Scientist: The target is the bacterial crossover junction endodeoxyribonuclease RuvC: MRILGVDPGTLVTGFGIIDFKDNEISYIASGVIRIPAVNDFSVRLKKIHDDLTAVIKKYKPDEFALETAFYGKNVQSALKIGYARGVSLLTAAQNNLTVREYSPREVKKAVCGKGSSSKQQIQFMISKICAIKTSDLKYDETDALAVAVCHAFKFKSPSSNSKSSNWKEFIEKNPDRVVS

The starting nanobody, numbered sequentially along its chain, is: QVQLQESGGGLVQAGGSLRLSCAASGRTLSTFVMGWYRQAPGKEREFVATINRRGIRVYADSVKGRFTISRDNAKNTVYLQMNSLKPEDTAVYYCAAARSENAYYLVFFEEEYSYWGQGTQVTVSS

Here is the predicted structure of the unmutated complex.
Amino acid sequence: MRILGVDPGTLVTGFGIIDFKDNEISYIASGVIRIPAVNDFSVRLKKIHDDLTAVIKKYKPDEFALETAFYGKNVQSALKIGYARGVSLLTAAQNNLTVREYSPREVKKAVCGKGSSSKQQIQFMISKICAIKTSDLKYDETDALAVAVCHAFKFKSPSSNSKSSNWKEFIEKNPDRVVS
Amino acid sequence: QVQLQESGGGLVQAGGSLRLSCAASGRTLSTFVMGWYRQAPGKEREFVATINRRGIRVYADSVKGRFTISRDNAKNTVYLQMNSLKPEDTAVYYCAAARSENAYYLVFFEEEYSYWGQGTQVTVSS
């Protein structure tokens, strides 16, 4: 299973790609999408879309994990983060990927054991989990890899369900999977 | 109060295999992160592998692809399968345990492990 993790930001969007197989994580790639410092916000959104599309086509992930930040009282910052998130969701949908979203606290707790971990602690843990040297990676890359790792840690295979020979029994055991 | 006992060490030719076992007593390992460390003569003890409570495994670069850590909570035992052994794998191997409330957390610093076995010698001849 290949996982693309995305950490959207107002100036930089990070991405990280891992493989998860047999309860082991392997590093594939990471990088940053630098958003142009221009006033035309549509040009900035297009950059995110085009670069994420290129990443998806190159690495062909099976899963898309997105970090969703909580917004403060600054409406303009919240809108810009919301637009970057929206472009990421659209890009995933255009490439037939379902997005799973994680809070920053969830990601930190999964990777570092606590929801209040520093960027240095995240970078250290990612370097060990992914077997990569931290000296050449930016925090935006390690933050995006942490999103992918969080997804891998929380992934639950649907095929682990019981082998019910009775459809009625399956419905009773799995009520939230039934479409009425 | 966990006691750890390693076994399965010995002498093996380069390219060979060994399986180390770490049996625990006193408490079940189900709430523990488990690790393997090794110490070659004249060197500091180094990380080999860790396995969290969910069975997610991480390895040192020098052993990845050759070694496999696993756990059997029903037998209260952790294993290290060592394949394609090299003379530089010669060391005393230690099993270690750290209690964790977080099922996903992985432990890389030896200072975080509270319980250690006495070690088992692995010698790889050329």
């Amino acid at each position: 299973m290949r996982i693309l993790g995305v950490d959207p930001g107002t100036l930089v969007t990070g991405f990280g790609i891992i493989d998860f197989k047999d309860n082991e994580i392997s590093y594939i790639a990471s990088g940053v999408i630098r958003i142009p410092a221009v006033n035309d916000f549509s040009v900035r959104l297009k950059k995110i879309h085009d670069d994420l599309t290129a990443v998806i086509k190159k690495y062909k992930p099976d899963e898309f994990a997105l970090e969703t930040a909580f917004y403060g009282k600054n409406v303009q910052s919240a809108l810009k983060i919301g637009y970057a998130r929206g472009v990421s969701l659209l890009t995933a949908a255009q490439n037939n990927l379902t997005v799973r979203e994680y809070s920053p606290r969830e990601v930190k707790k999964a990777v570092c054991g606590k929801g209040s971990s520093s960027k240095q602690q995240i970078q250290f843990m990612i370097s060990k989990i992914c077997a990569i040297k931290t000296s050449d990676l930016k925090y935006d890359e390690t933050d995006a890899l942490a999103v992918a790792v969080c997804h891998a840690f929380k992934f639950k295979s649907p095929s682990s369900n019981s082998k019910s020979s009775n459809w009625k029994e399956f419905i009773e055991k799995n009520p939230d999977r039934v479409v009425s | 109060q966990v006691q750890l006992q390693e076994s399965g060490g010995g002498l093996v030719q380069a390219g060979g295999s060994l399986r180390l076992s770490c049996a625990a007593s006193g408490r079940t390992l189900s709430t523990f992160v488990m690790g393997w460390y090794r110490q070659a003569p004249g060197k500091e003890r180094e990380f080999v592998a860790t396995i969290n409570r969910r069975g997610i495994r991480v390895y040192a670069d020098s052993v990845k692809g050759r070694f496999t850590i696993s756990r059997d909570n029903a037998k209260n035992t952790v294993y290290l399968q060592m394949n394609s052994l090299k003379p530089e794998d010669t060391a005393v191997y230690y099993c270690a345990a750290a209690r964790s409330e977080n099922a996903y957390y992985l432990v890389f610093f030896e200072e975080e492990y509270s319980y250690w076995g006495q070690g088992t010698q692995v010698t790889v001849s050329s």

All structures and outcomes here are computed, and none is confirmed by experiment.

Would swapping the starting design for the Y104N variant improve our binder?

Colleague: No, it's a large predicted setback. Y104 in CDR3 rests against target A110 and F153, and with asparagine there the binder has no reliable placement. A small polar amide probably cannot replace the ring on this nonpolar patch. We keep tyrosine.

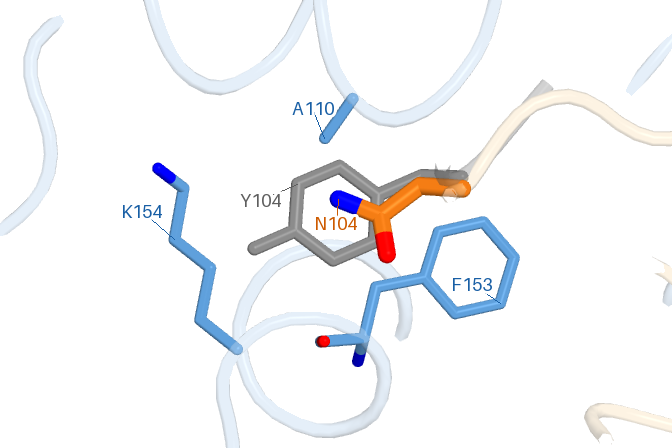
Y104N is shown near target A110, F153 and K154, with the old side chain gray, the new one orange and target residues blue. The close-ups each come from a single predicted structure, whose polar contacts are dashed; the text goes by what most predictions agree on, which may be fewer bonds.

Scientist: After E111K, how well does the nanobody bind?

Colleague: Better, by prediction, so this becomes the working design. The change reverses a charge in CDR3, but neither residue touches the target consistently, so contacts don't explain the gain.

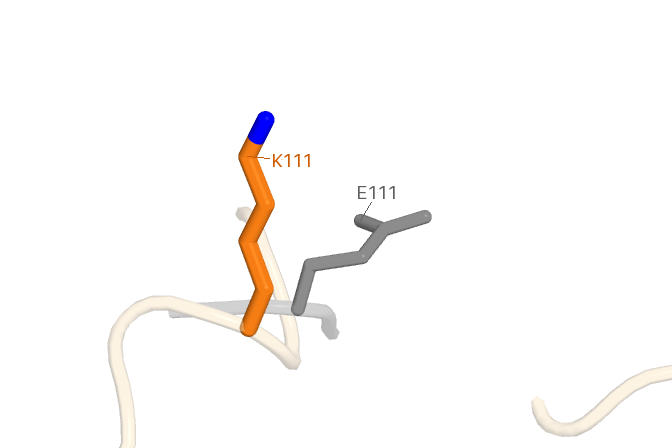
E111K is shown with no target residue close enough to draw.

Scientist: What's R54I likely to do to binding?

Colleague: It's predicted to enhance it, and we carry it forward. In CDR2, arginine's hydrogen bond to the target's F153 backbone gives way to isoleucine packing against F153 and K156. Binder I56 also gains contact with K156. A branched hydrocarbon plausibly suits the aromatic ring and lysine's nonpolar stem.

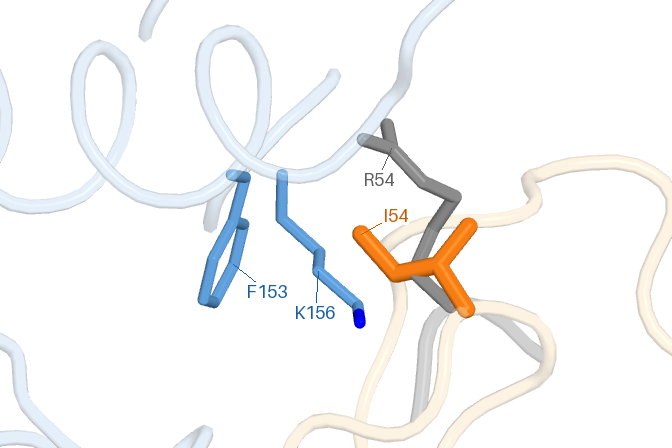
R54I is shown by target F153 and K156, with the old binder laid onto the new pose.

Scientist: What happens if we go with A103K/Y105L/F109L?

Colleague: Modelled binding improves, and all three CDR3 changes join the working design. Where alanine has no lasting contact, K103 lies against target S157 and hydrogen-bonds to it and to the P158 backbone. L105 only grazes target C112 and G113, whereas tyrosine covers those and M125. L109 keeps phenylalanine's contact with target F124, which binder F108 also reaches as the pose shifts. Lysine's reach may help, but this step doesn't isolate it.

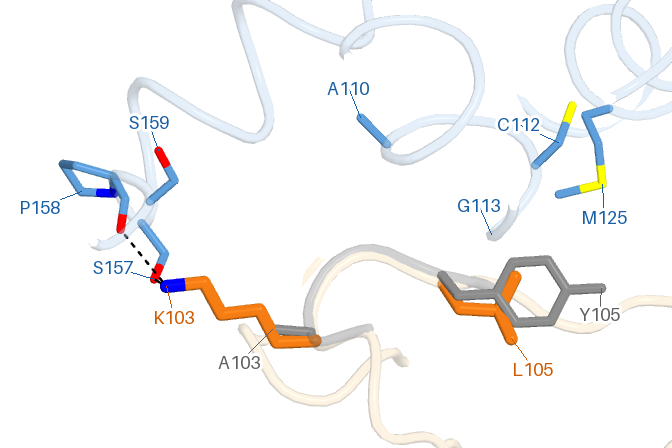
Y105L and A103K are shown with target residues including C112, G113, M125, S157 and P158.

Scientist: Would T28S/T31N/N102S improve on the working design?

Colleague: No, it's a lateral move in the predictions, and we leave it. Binder positions 28 and 31 in CDR1 have no stable target contact either way. In CDR3, N102 hydrogen-bonds to the target's K109 backbone, while the shorter serine just brushes K109 and G113. Binder L105 settles onto target C112, and binder I56 leaves target N23. That hydrogen bond seems dispensable in this combination.

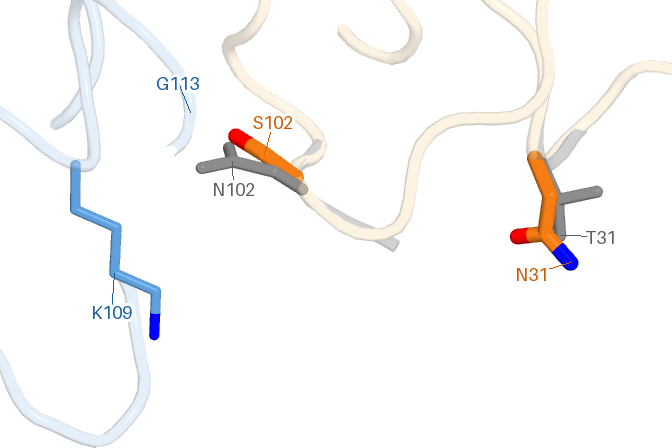
N102S and T31N are shown with target K109 and G113.

Scientist: How well does it bind after Y59K?

Colleague: About as well as before, by prediction, so Y59 stays. This CDR2 tyrosine leans on target E24 and hydrogen-bonds to it. Lysine forms a salt bridge instead, while binder I56 loses target N23. The acid appears to accept either partner.

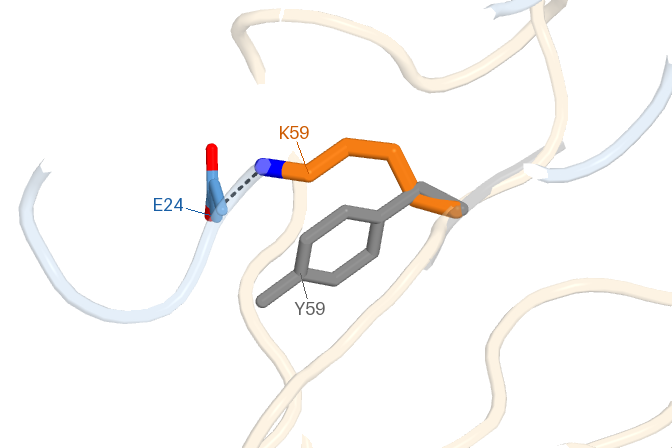
Y59K is shown beside target E24.

Scientist: What's I54Q/K103Q/Y104I likely to do?

Colleague: It's expected to diminish binding sharply, so we drop it. In the working design, I54 meets target K156 and S157; glutamine only skims N23, F153 and K156. Binder Q103 loses lysine's hold on target S157 and P158. Binder Y104 now lies against target A110, F153, K154 and S157 and hydrogen-bonds to the S157 and S159 backbone. Isoleucine, with no hydroxyl, keeps only A110 and F153. All three changes lose contact with the target's S157 loop, which may explain the decline.

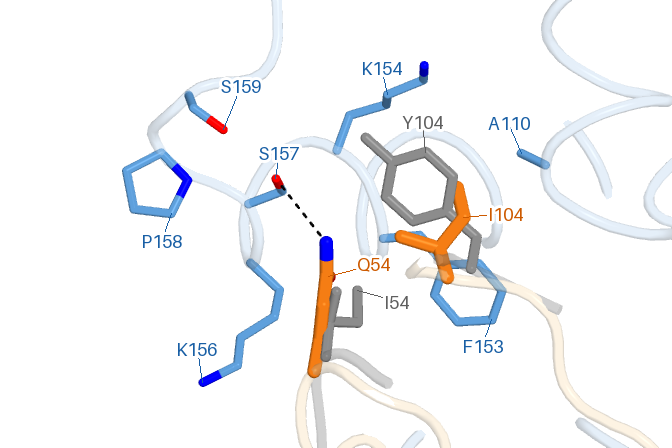
Y104I and I54Q are shown with target residues including A110, F153, K156 and S157.

Scientist: What happens to binding with Y104K?

Colleague: It gets much weaker in the predictions, so Y104 remains. Of tyrosine's partners, lysine packs only against target F153, and it brings a positive charge near target K154. Binder K103 also loses target S157 and P158. Repulsion may add to the cost of losing the ring.

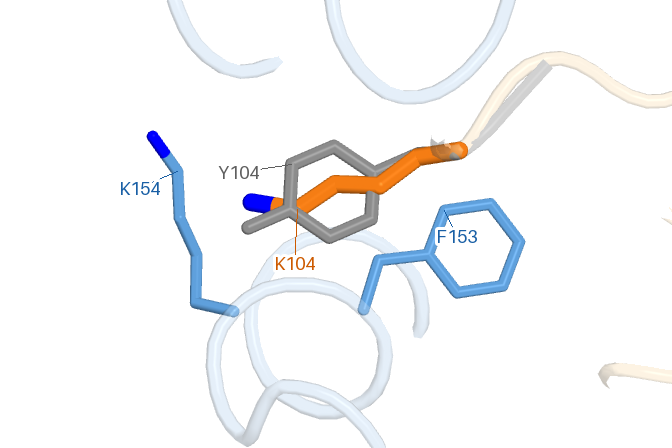
Y104K is shown by target F153 and K154, with the old binder laid onto the new pose.

Scientist: Would switching to R57N/L106W/F108Y give us a better binder?

Colleague: No, it's a major predicted setback, with no dependable pose, and we discard it. In the working design, CDR2's R57 forms a salt bridge with target E24 and hydrogen-bonds to the D22 and N23 backbone. In CDR3, L106 touches target I129 and F153, while F108 sits against target F124, M125, K128 and I129. Lost charge, tryptophan's bulk or a hydroxyl in nonpolar surroundings could each be responsible.

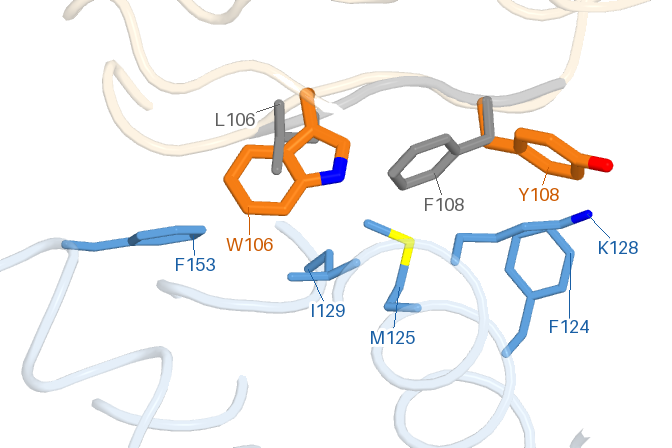
F108Y and L106W are laid onto the earlier pose, near target F124, M125, K128, I129 and F153.

Scientist: After N102S/Y104R/F108D, how well does it bind?

Colleague: Far less well, by prediction, so we keep the working design. The variant cannot be placed with confidence. Charged residues replace the rings facing the target's A110/F153 and M125/I129 patches. That seems a likelier cause than losing asparagine's bond to target K109, since N102S is tolerated in an earlier combination.

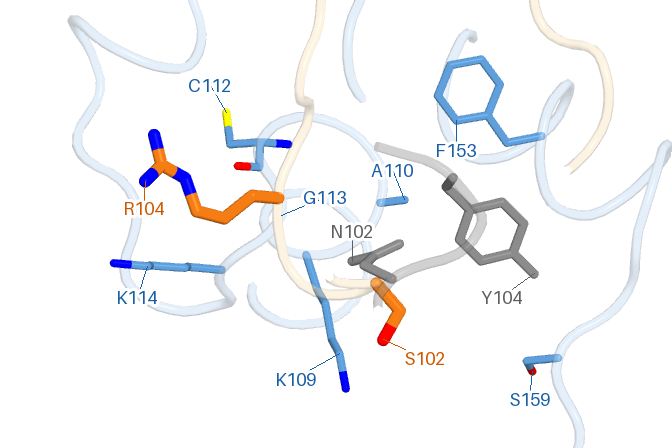
Y104R and N102S are laid onto the earlier pose, near target residues including K109, A110, G113 and F153.

Scientist: What's I54N likely to do?

Colleague: It's predicted to diminish binding, so I54 stays. Asparagine gives up the packing against target K156 and S157 and barely reaches N23. Binder I56 also loses target K156, and binder K103 loses target S157. Isoleucine's nonpolar bulk may help seat those neighbours.

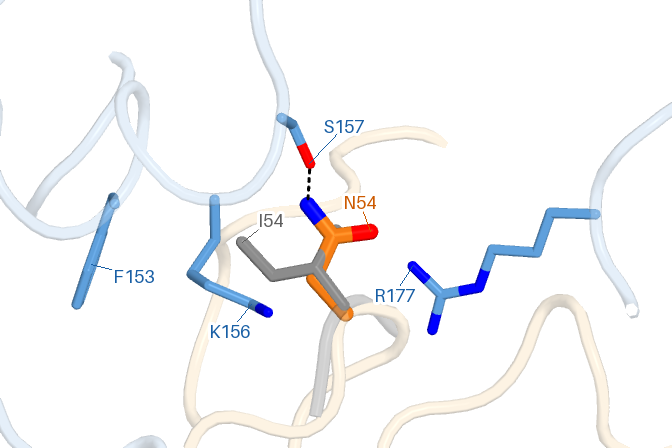
I54N is shown with target F153, K156, S157 and R177.

Scientist: What happens if we take K103S/Y104R/L106Q?

Colleague: Computed binding gets far weaker, and we pass on it. No convincing pose emerges. Serine lacks lysine's reach toward target S157 and P158, arginine brings charge to the site by target F153 and K154, and glutamine puts an amide where leucine meets target I129 and F153. Any of these could contribute.

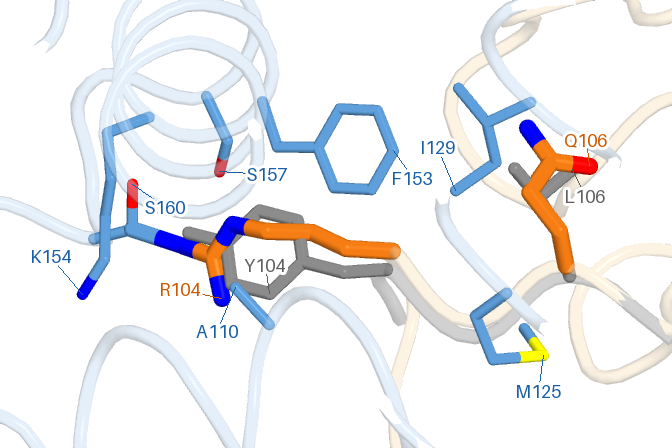
Y104R and L106Q are shown with target residues including A110, I129, F153 and K154.

Scientist: Would the G55Y variant be an improvement?

Colleague: No, it's predicted to be a lateral change, and G55 stays. Both residues at this CDR2 position make only glancing contact with target N23. There appears to be room for a ring, but little for it to grip.

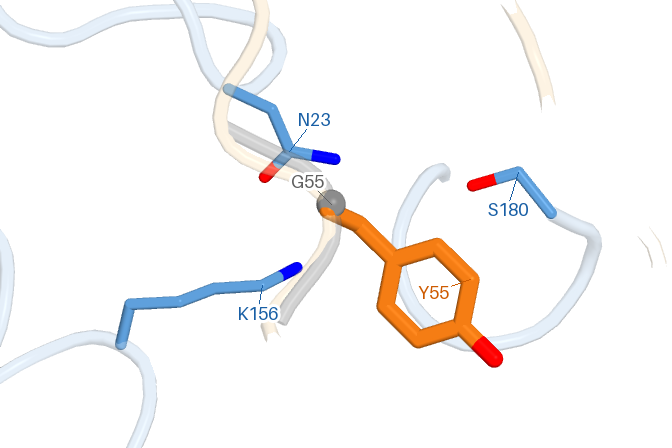
G55Y is shown with target N23, K156 and S180.

Scientist: How well does it bind after L105I/L106I/L109F?

Colleague: Less well, by prediction, so the leucines remain. I105 sits more firmly on target C112, I106 retains target I129 and F153, and F109 retains target F124. However, binder F108 loses F124. Altered branching and bulk may disturb the fit of CDR3 even though all three positions stay hydrophobic.

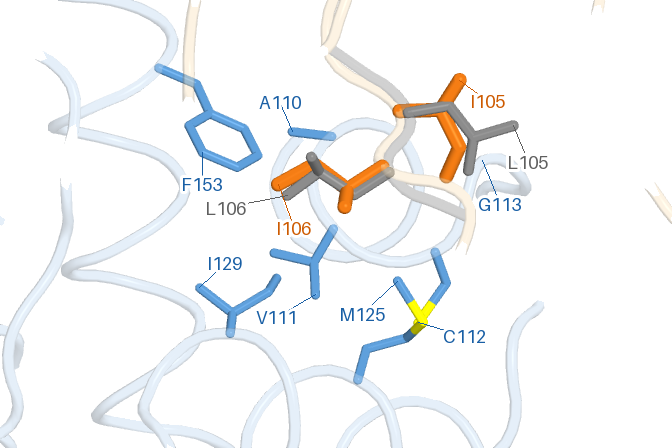
L106I and L105I are shown with target residues including C112, G113, I129 and F153.

Scientist: What's Y104N likely to do in the current working design?

Colleague: It's expected to diminish binding, and we keep tyrosine. Asparagine holds on to target F153 but loses the other packing and the backbone bonds to S157 and S159. Binder K103 also loses its packing against target S157 and its bond to P158. The cost is smaller than in the starting design, perhaps because the accepted changes support the interface.

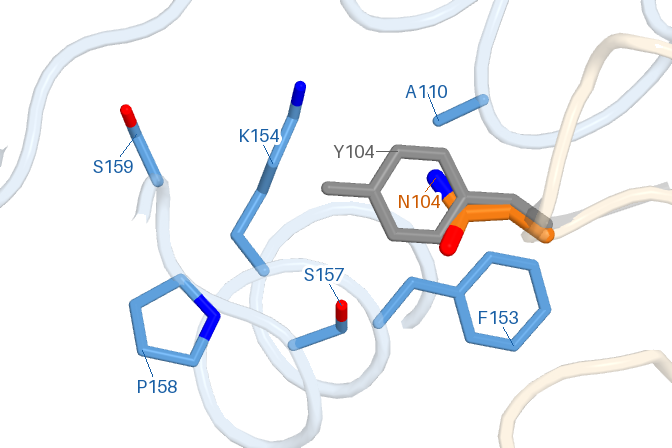
Y104N is shown with target A110, F153, K154, S157, P158 and S159.

Scientist: What happens with L29I/A98V/E101R?

Colleague: Predicted binding falls steeply, so we set it aside. Binder position 29 in CDR1 and positions 98 and 101 in CDR3 have no persistent target contact before or after. Yet binder V58 and L106 lose target I129, and binder I56 loses target N23. Meanwhile, binder L105 settles onto target C112 and G113, and binder V107 onto target M125. Added bulk or the reversed charge may reshape the loops indirectly.

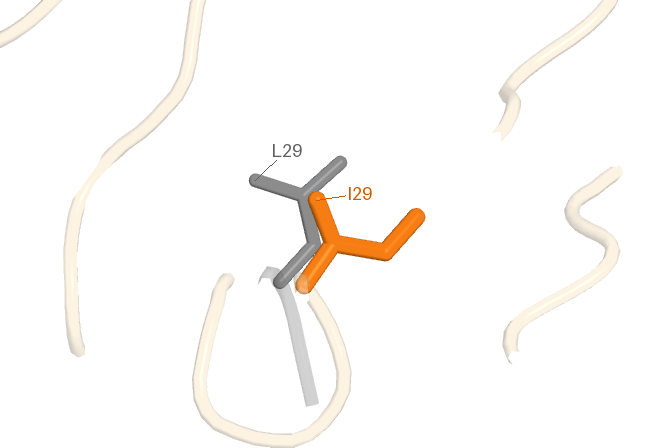
L29I is shown with no target residue close enough to draw.

Scientist: Would trading the working design for G55Y/N102Y/Y104E help?

Colleague: No, it's a predicted setback, and we don't adopt it. Y55 gains a backbone hydrogen bond to target N23, Y102 trades asparagine's hydrogen bond for packing against target K109 and G113, and binder L105 settles onto target C112. E104 keeps target F153 and forms a salt bridge with K154, but tyrosine's other contacts go, as does binder K103's bond to target P158. The gains apparently don't cover those losses.

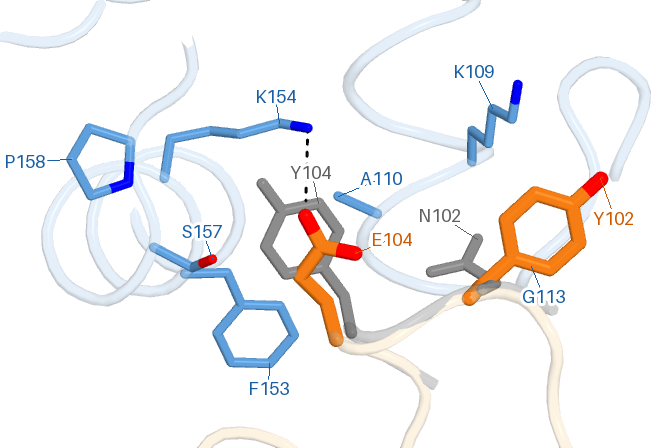
Y104E and N102Y are shown with target residues including K109, G113, F153 and K154.

Scientist: After L29I/E110A/K111E, how well does it bind?

Colleague: About as well, by prediction, so the working design stands. None of these binder positions steadily engages the target, before or after. Undoing E111K has no evident cost here, possibly because E110A removes a neighbouring negative charge, but contacts can't settle that.

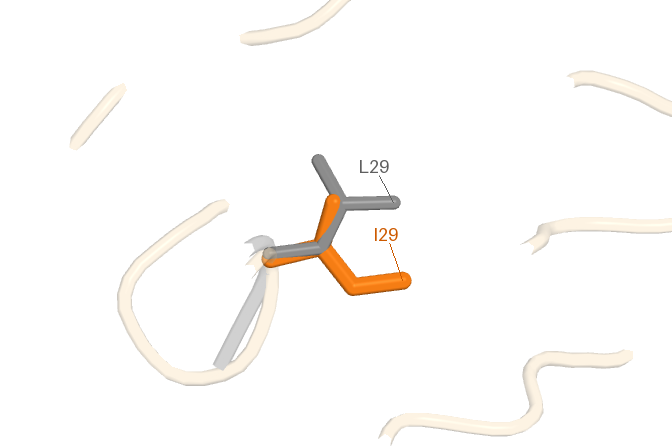
L29I is shown with no target residue within drawing range.

Scientist: Which design is best overall?

Colleague: The one carrying R54I/A103K/Y105L/F109L/E111K. It has a confidently modelled interface and is predicted to bind far better than the start: QVQLQESGGGLVQAGGSLRLSCAASGRTLSTFVMGWYRQAPGKEREFVATINRIGIRVYADSVKGRFTISRDNAKNTVYLQMNSLKPEDTAVYYCAAARSENKYLLVFLEKEYSYWGQGTQVTVSS

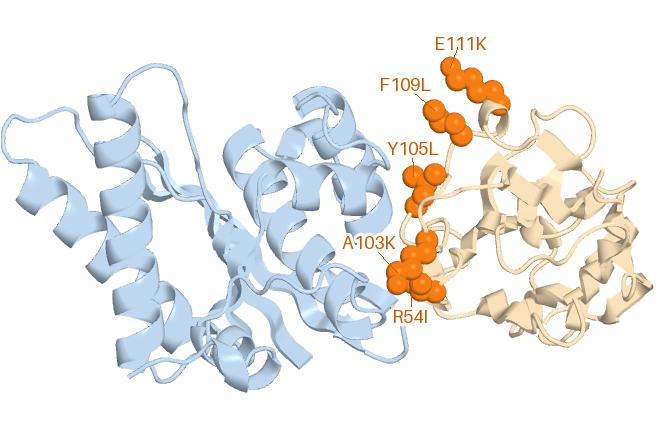
The whole final complex is shown with the target pale blue, the binder pale orange and side chains that differ from the start as orange spheres.

Scientist: So what does this target want from a binder?

Colleague: The predictions favor nonpolar packing bordered by hydrogen bonds. The clearest preference is tyrosine at binder position 104, covering target A110 and F153 while bonding to the S157 loop. Every variant replacing it fares worse. Binder position 54 does best with hydrophobic isoleucine, beside I56 at target K156.

Binder V58, L106, F108 and L109 cover the target helix from F124 to I129, while binder K103 reaches target S157 and binder R57 pairs with target E24. The predictions favor keeping these, though none is changed alone. Binder position 59 accepts tyrosine or lysine opposite E24, and positions 55 and 102 show some tolerance.

They disfavor charged or small polar replacements at the hydrophobic contacts, and suggest caution with conservative swaps and with loop changes away from the interface, which can also lower predicted binding.